# A minibinder against an Enterobacterales reverse transcriptase family protein

The target was a reverse transcriptase family protein from Enterobacterales. Its binding site combined hydrophobic helical surfaces with polar, arginine-rich loops, and the binder was a small helical protein of 68 residues. All structures and binding effects described here were computed, not measured.

Target sequence: MTIVPSHLYYLGGIKAKRIPAVLSATMAKAAKFLINDVVYIHNLQHLVKLSSVDKVYLDDIILRRKNEYEHYTVEKKSGGSRFISAPKEDLKQLQRWINYYILRNLKPHPCCYSYHKNSSIYSCAMVHCSSQWLVKLDVENFFDMTSERSVYEQFILIGYSPIVSFALARICTYQPTFLTKNHSKWVLYKRKNRELAYSRDNIKYIGRLPQGAPTSPMLSNMVFFELDKIIFKLVQSHGGLYTRYADDLFISFPKKDMNRSDISKIIGRVVDYLRKKGYSLNKTKIKVSPPGAKKIVLGLNVDKHIPHLSKEFKKSIDSHLYALSEFGPVAHARFRGFNSVYGMLEHIKGKIFFAKTISHDYGLKCIQEFYAALEKHGFN

Starting binder sequence: MFEFLKQFEPDERLFLSFLMRELEDNGYEFRDDEDVRDFYEALKDFGMKKVGSTDVDQDEFIEKFLSR

Backbone model:
């Protein structure tokens, strides 16, 4: 999948009177990338050739001469707003190229159940089944608090040169401006005057992961790797289990004899680790479920030995199916305030297919009822 | 920060700083503004039309600059 410098690269370098030892080292480095199924990028010219990006366009993106994002806000159900930075088509294609050839084959920490090919809501929830204590934590502004420098460091760890890593980080991050106050909360400050790159003198606003770009999900996983490792060890040392799904952290303990003071101390340590990396918890969304309390992970009940659809989730689906069957899609969409009948049907269908992934028999029943209701009212 | 770099836009300084770092990783030492000026003039002579241009083969430049 990746292009490896070959004997042709070596012979071409010799013809250009390049140093043979440097050429051989380059070929060895490229072979290492191939073994890890990640594209080797030698320099910026090579990136242009591999990705087919226009070189002037790439230069403008790297140097922040163009803003290739559409910025807007979306209202959250929980109140407040979600700031979206959606890449325009040319940038999106370049980011999709990076996602396909670099990011999709990377391996987040084993506790991470989101944004990779082995992601599973069910498997994440399964870890916490039959727990006595369950803690849910929510990282505030997850992508916006993930800095361009942190992204750069991940590309360095993959093995890319500083200049290639810088370019990749610039492609994958947006620049907050004075006009986007909510996004300029974190500037990584290196040591005075001896630092050539991400120093305060060389950058006014450090880039952030955009909410809405194809590269942000996996990059957030890779930046969070060390935090996942540290939190996993902390929780394990107390006999607990830790998982992460995107910006949701789940910690559980099988022991009845822990108390809220024990839990508060562990949360305090997690807060400290997060702060060292520039993250904060959403304090209003911290949830501690003690013994005897109902326990929910990613919408699934984990009180027993396997995850189940919650009673509330099933009731929601059953209510939709009843209304579709009795009143039809048009009346139901109007009653529930959906913007379109098609949009409502896709919403309900999405719930049913998710339910099928958790409870096969229930999901199949719901599918049958859904299409029967549509046929009844002439929506085939 | 080297005084010579102040003439560039912040993002241009950042680009140049990364390229300077690659030279340092290969054993070069930037001691004063004259070293930075020498590097910049050599980079222009090598073919950089505009700061941040992808027209310059980075490794070829580094090899030739260090072998001068």
């Amino acid at each position: 999948m990746t292009i490896v410098p070959s004997h042709l690269y070596y012979l071409g370098g010799i013809k250009a009177k390049r140093i043979p030892a440097v050429l051989s080292a380059t070929m060895a480095k490229a072979a290492k990338f191939l073994i890890n199924d990640v594209v080797y990028i030698h320099n910026l010219q090579h990136l242009v050739k591999l990705s087919s990006v226009d070189k002037v366009y790439l230069d403008d993106i790297i140097l922040r001469r163009k803003n290739e994002y559409e910025h807007y806000t979306v209202e959250k159900k929980s109140g407040g707003s979600r700031f979206i930075s959606a890449p325009k088509e040319d940038l999106k294609q370049l980011q999709r190229w990076i996602n396909y050839y670099i990011l999709r084959n990377l391996k987040p920490h084993p506790c991470c159940y989101s944004y990779h090919k082995n992601s599973s809501i069910y498997s994440c929830a399964m870890v916490h089944c039959s727990s006595q204590w369950l803690v849910k934590l929510d990282v505030e502004n997850f992508f916006d608090m993930t800095s361009e420098r942190s992204v750069y460091e991940q590309f360095i760890l993959i093995g890319y040169s500083p200049i290639v890593s810088f370019a990749l980080a610039r492609i994958c991050t947006y620049q907050p401006t004075f006009l986007t106050k909510n996004h300029s909360k974190w500037v990584l400050y290196k040591r005075k005057n001896r630092e050539l790159a991400y120093s305060r003198d060389n950058i006014k606003y450090i880039g952030r992961l955009p909410q809405g770009a194809p590269t942000s999900p996996m990059l957030s996983n890779m930046v969070f790797f060390e935090l996942d490792k540290i939190i996993f060890k902390l929780v394990q040392s107390h006999g607990g289990l830790y998982t992460r799904y995107a910006d949701d952290l789940f910690i559980s303990f099988p022991k009845k004899d822990m108390n809220r003071s024990d839990i508060s101390k562990i949360i305090g340590r997690v807060v400290d680790y997060l702060r060292k990396k520039g993250y904060s918890l959403n304090k209003t969304k911290i949830k501690v479920s003690p013994p005897g309390a109902k326990k929910i992970v990613l919408g699934l009940n984990v009180d027993k030995h396997i995850p189940h659809l919650s009673k509330e989730f099933k009731k929601s689906i059953d209510s939709h199916l009843y209304a579709l069957s009795e009143f039809g899609p048009v009346a139901h969409a109007r009653f529930r305030g959906f913007n379109s009948v098609y949009g409502m049907l896709e919403h309900i269908k999405g719930k049913i297919f998710f339910a099928k992934t958790i409870s096969h028999d229930y999901g199949l029943k719901c599918i049958q009822e859904f299409y029967a209701a549509l046929e009844k009212h002439g929506f085939n | 920060m080297f005084e010579f770099l102040k003439q560039f836009e912040p993002d241009e300084r950042l680009f140049l700083s990364f390229l300077m770092r690659e030279l340092e990783d290969n054993g070069y030492e930037f001691r004063d503004d004259e070293d930075v000026r020498d590097f910049y003039e050599a980079l222009k002579d090598f073919g950089m039309k505009k700061v941040g241009s992808t027209d310059v083969d980075q490794d070829e430049f580094i090899e030739k600059f260090l072998s001068r």

In the starting model, the binder's second helix laid L14, F15 and F18 against a patch around target I163 and F166, flanked by the binder's acidic D11 and E22. A later loop and the fourth helix reached toward target H42, L44 and D59. Each design made one substitution in the binder and was compared with the baseline, the best sequence up to that point.

## The binding face of helix 2

Incorporating D11A was predicted to reduce affinity. The aspartate had packed against target L63 and R64 and formed a salt bridge with target R170, whereas alanine kept only the contact with L63. Some contacts appeared elsewhere and others vanished, but the likeliest cost was the loss of a polar partner for R170. The starting sequence remained the baseline.

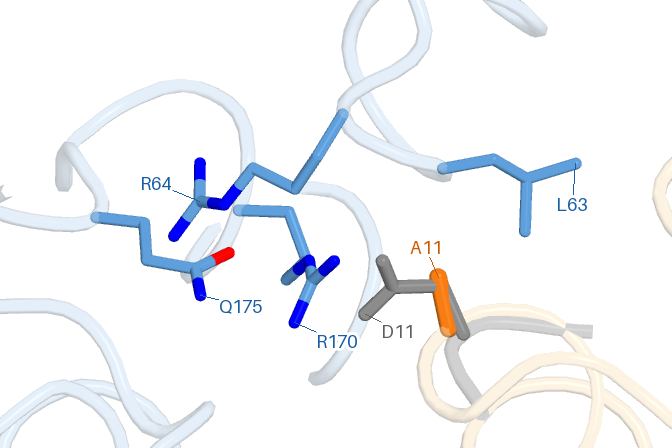
D11A beside target L63, R64 and R170, with the old side chain in gray, the new one in orange and target residues in blue. Dashes in these pictures mark polar contacts in a single prediction; the text counts only contacts that most of the models share.

According to the model, F18W likely diminished binding. The phenylalanine had sat among target Y152, P162, I163, F166, A197 and Y198. With tryptophan, the binder could no longer be placed with confidence, so no new contacts could be assigned. The larger double ring may have been too bulky for this enclosed space, and the substitution was dropped.

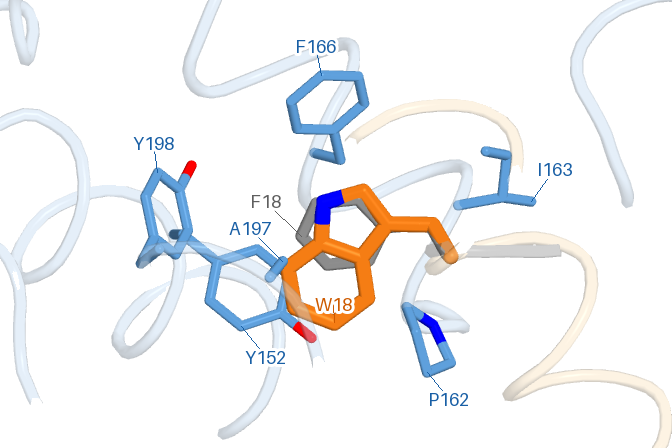
F18W among target Y152, P162, I163, F166, A197 and Y198.

For L14W, predicted affinity was compromised. Leucine, one helical turn before F18, had packed against target F166, A197, N202 and I203. Tryptophan again left the binding arrangement uncertain. Crowding was a plausible cause, since a hydrophobic side chain must also fit the space available. The baseline kept its leucine.

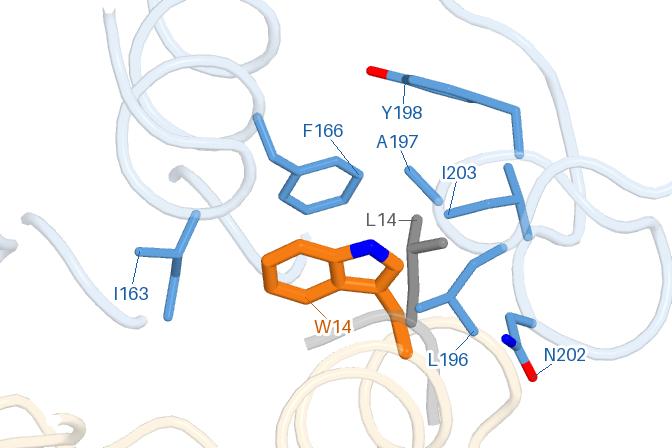
L14W near target F166, A197, N202 and I203.

R21I was computed to stabilize the complex. The arginine, further along helix 2, had only grazed target Y152 and L196, while isoleucine packed against target P162. A compact hydrophobic group probably suited the proline ring better than a long, flexible, charged one. Although binder Q58 lost its contact with target I163, this design became the baseline.

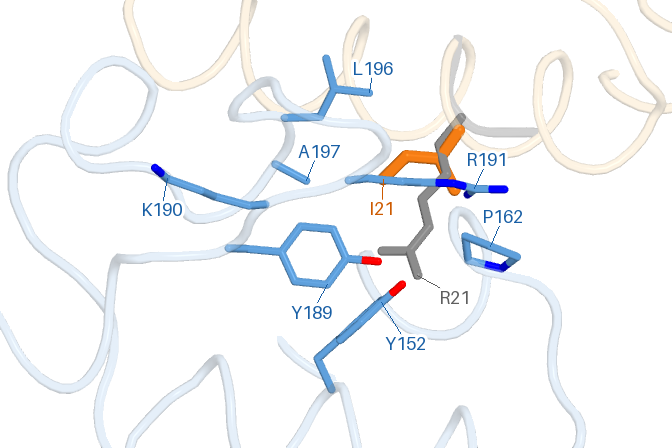
R21I near target Y152, P162 and L196.

## Polar positions along helix 2

Modelled with the target, the D11R variant appeared to be a much weaker binder. Where aspartate had paired with target R170, arginine yielded no reliable pose. It would have brought a long, positive side chain toward target R64 and R170, so both repulsion and crowding could have contributed. It was not retained.

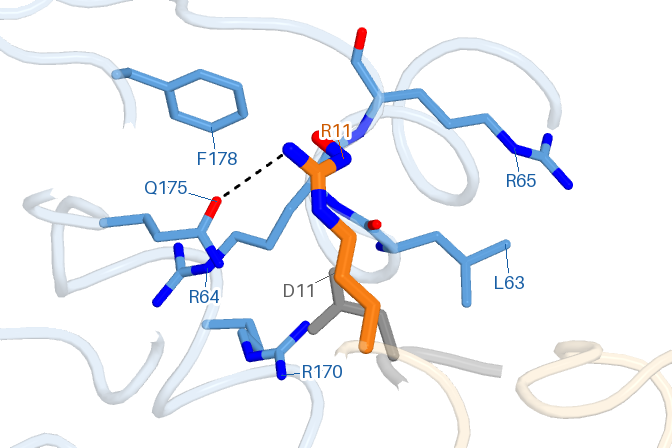
D11R near target L63, R64, R65 and R170.

Introducing E22Y was predicted to lower affinity sharply. The glutamate, on helix 2, had hydrogen bonded to target S161 and the backbone of I163 while packing against P162 and I163. Tyrosine made no persistent contact with the target, and binder F18 also lost touch with I163. A rigid ring with a distant hydroxyl evidently could not reproduce the carboxylate's bonding geometry. The baseline was unchanged.

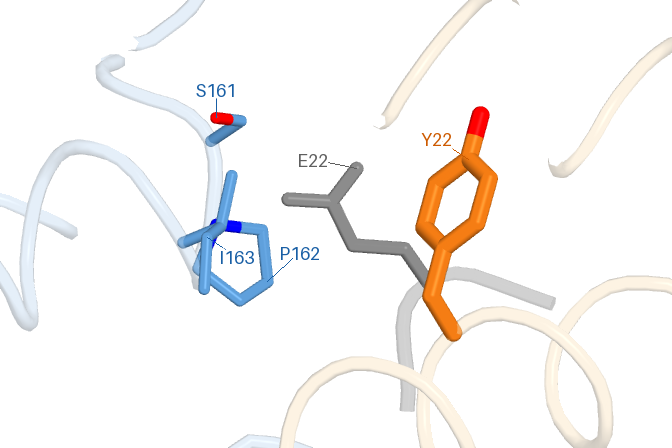
E22Y beside target S161, P162 and I163.

The model suggested that D11N enhanced binding. Asparagine preserved the packing against target L63 and R64, exchanged the R170 salt bridge for a hydrogen bond, and added another to the backbone of L63. An amide is about the size of a carboxylate but can donate hydrogen bonds as well as accept them.

Elsewhere, binder P10 gained a contact with target Y205, while binder R13 and L14 lost theirs with the target's D201 backbone and I203, respectively. Taken with the alanine and arginine designs, the result implied that position 11 needed a short hydrogen-bonding group rather than a negative charge. D11N joined R21I in the baseline.

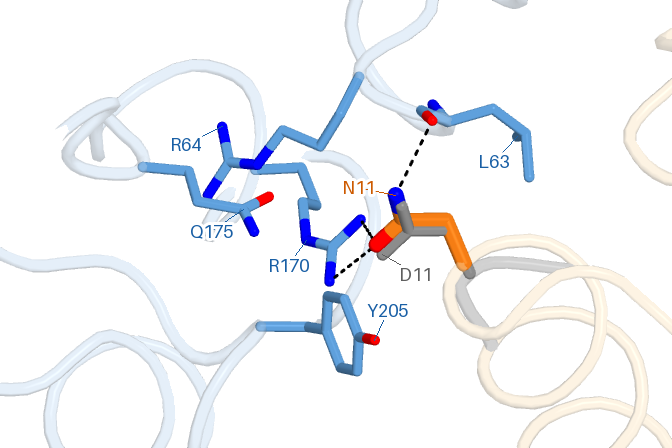
D11N beside target L63, R64 and R170.

With E22F, computed affinity declined. Phenylalanine packed against target S161 and P162 but could form neither of the glutamate's hydrogen bonds. Binder F15 also lost contact with target L44, and binder F18 with target I163. Nonpolar packing seemed a poor exchange for the polar bonds at this spot, and glutamate stayed.

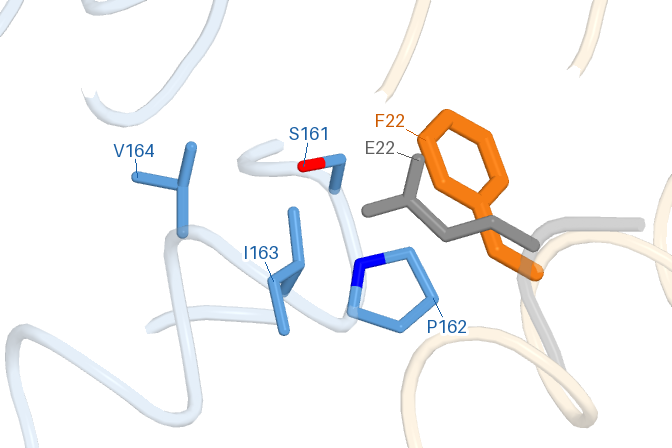
E22F beside target S161, P162 and I163.

## The N-terminus, the loops and the helical face

M1N was predicted to be neutral for binding. At the binder's N-terminus, methionine had rested against target D201, whereas asparagine only brushed E195 and D201. Binder E63 gained a hydrogen bond to the backbone of target I19. Chain ends are often mobile, which might explain why the terminal contact mattered little. The baseline kept M1.

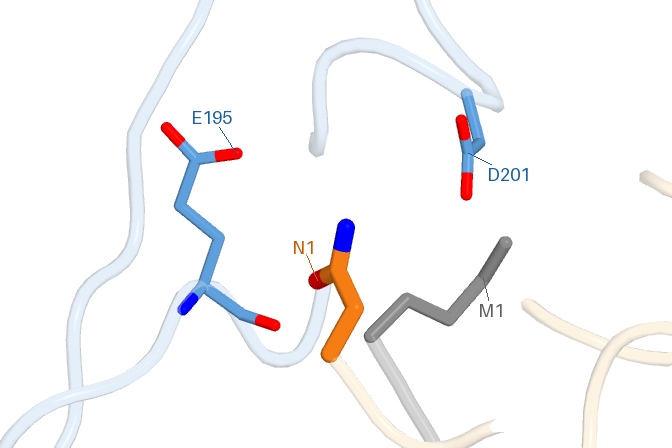
M1N near target E195 and D201.

In the modelled complex, the F18I variant seemed to bind about as well as the baseline. Isoleucine retained the contacts with target Y152, P162, I163, F166 and A197 but did not reach Y198. Elsewhere, the binder gained polar contacts with target N202 and R18, while its F15 lost contact with target L44. An aromatic ring thus appeared dispensable, but without a gain the substitution was not adopted.

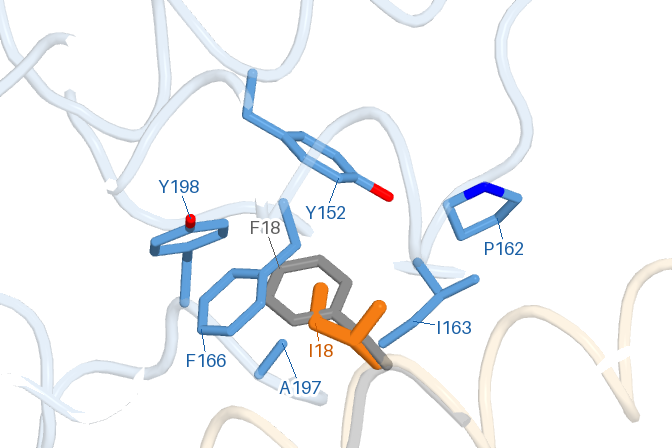
F18I among target Y152, P162, I163, F166, A197 and Y198.

Incorporating V51I was not expected to alter affinity appreciably. This binder loop residue hydrogen bonded to target R65 through its backbone, both before and after the change. Such a bond does not directly involve the side chain, and the extra carbon found nothing to pack against on the target. Valine was retained.

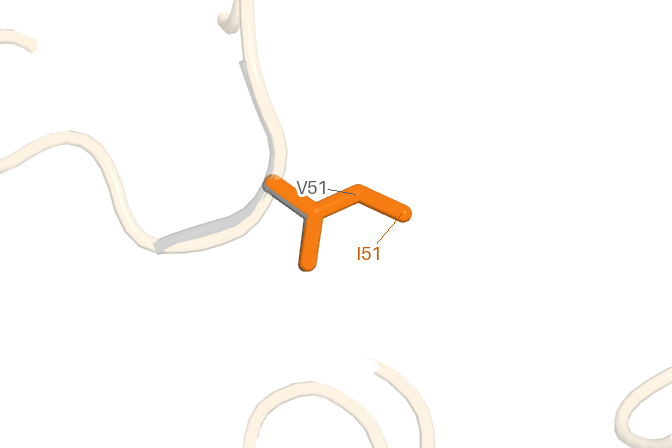
V51I, with no target residue close enough to be drawn.

From the model, P10A likely had little effect on binding. Proline, near the beginning of helix 2, had packed against target Y205, and alanine did the same. Either small nonpolar side chain apparently sufficed, so the baseline stood.

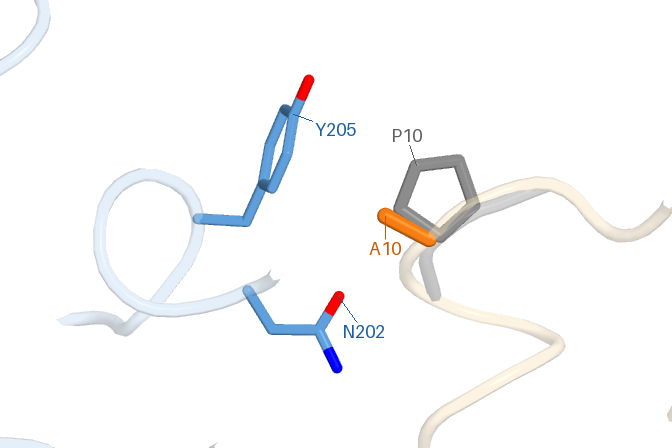
P10A near target N202 and Y205.

For F18H, predicted affinity was essentially unaltered. Histidine kept the phenylalanine's contacts except that with target P162. Binder S17 gained a hydrogen bond to the backbone of target L196, while binder L14 lost contact with target A197 and binder E22 lost its bond to target S161. Tolerance of both histidine and isoleucine, but not tryptophan, suggested that size mattered more here than exact chemistry. F18 remained in the baseline.

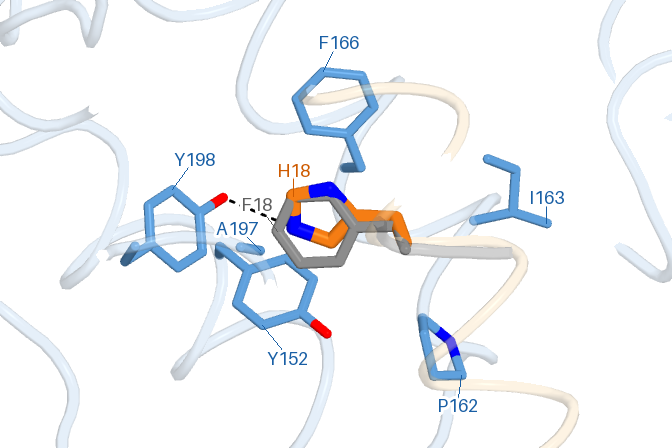
F18H among target Y152, P162, I163, F166, A197 and Y198.

E22K was computed to destabilize the complex strongly. In place of the glutamate's packing and hydrogen bonds, lysine made only a glancing contact with target S161. Its ammonium group cannot accept a hydrogen bond from a backbone NH, as the carboxylate probably did at target I163. Every replacement tried at position 22 lost that bond, which pointed to it as a likely anchor. Lysine was rejected.

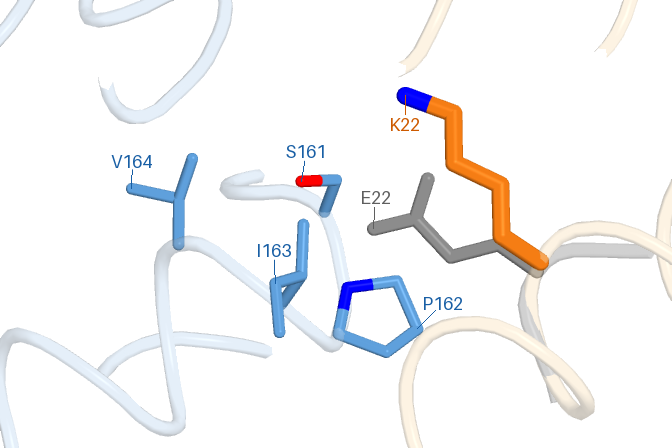
E22K beside target S161, P162 and I163.

The F30R variant, modelled with the target, seemed little different as a binder. In this binder loop, phenylalanine had scarcely reached target R194, and arginine only skimmed R194 and L196. Further away, binder S53 gained contacts with target L44, Q45 and D59, while several others disappeared, including the salt bridge between binder D55 and target K55. These shifts brought no clear net benefit, and the baseline was kept.

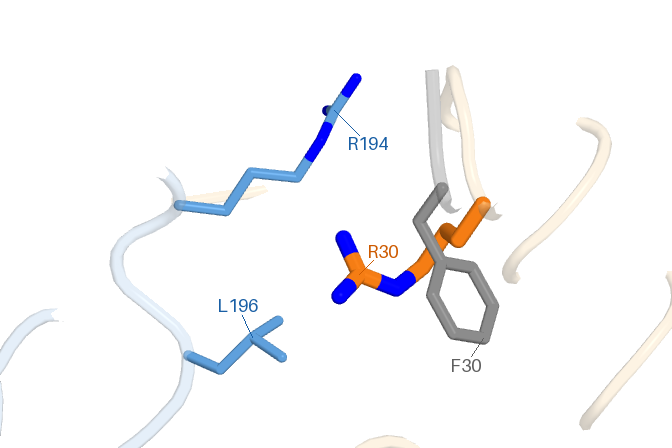
F30R near target R194 and L196.

## The assembled interface

The best design carried D11N and R21I, each of which had improved predicted binding when introduced. It had a confidently modelled interface and was predicted to bind far better than the starting sequence.

Final binder sequence: MFEFLKQFEPNERLFLSFLMIELEDNGYEFRDDEDVRDFYEALKDFGMKKVGSTDVDQDEFIEKFLSR

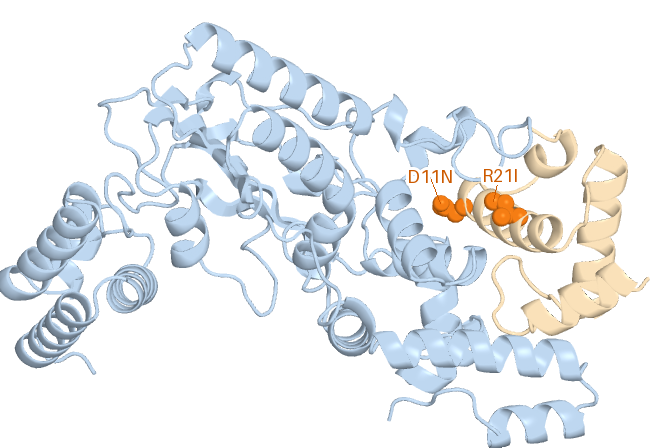
The final complex, with the target in pale blue, the binder in pale orange and the side chains changed from the start as orange spheres.

## What the predictions favored

The predictions favored a helix with a closely fitted hydrophobic face and precise polar contacts on either side. Binder L14, F15 and F18 covered the patch around target F166, although F15 was never varied. Position 18 accepted phenylalanine, isoleucine or histidine, and position 21 preferred isoleucine to arginine beside target P162. Position 11 did best with a short amide bonding to target R170 and the L63 backbone, while position 22 favored glutamate against target S161 and I163.

Binder T54, D55, D57, Q58, D59 and E63 supplied further contacts whose importance went untested, and positions 1, 10, 30 and 51 tolerated the single change tried at each. The choices to avoid, by these predictions, were tryptophan at 14 or 18, alanine at 11, aromatic rings at 22, and a positive charge at either 11 or 22.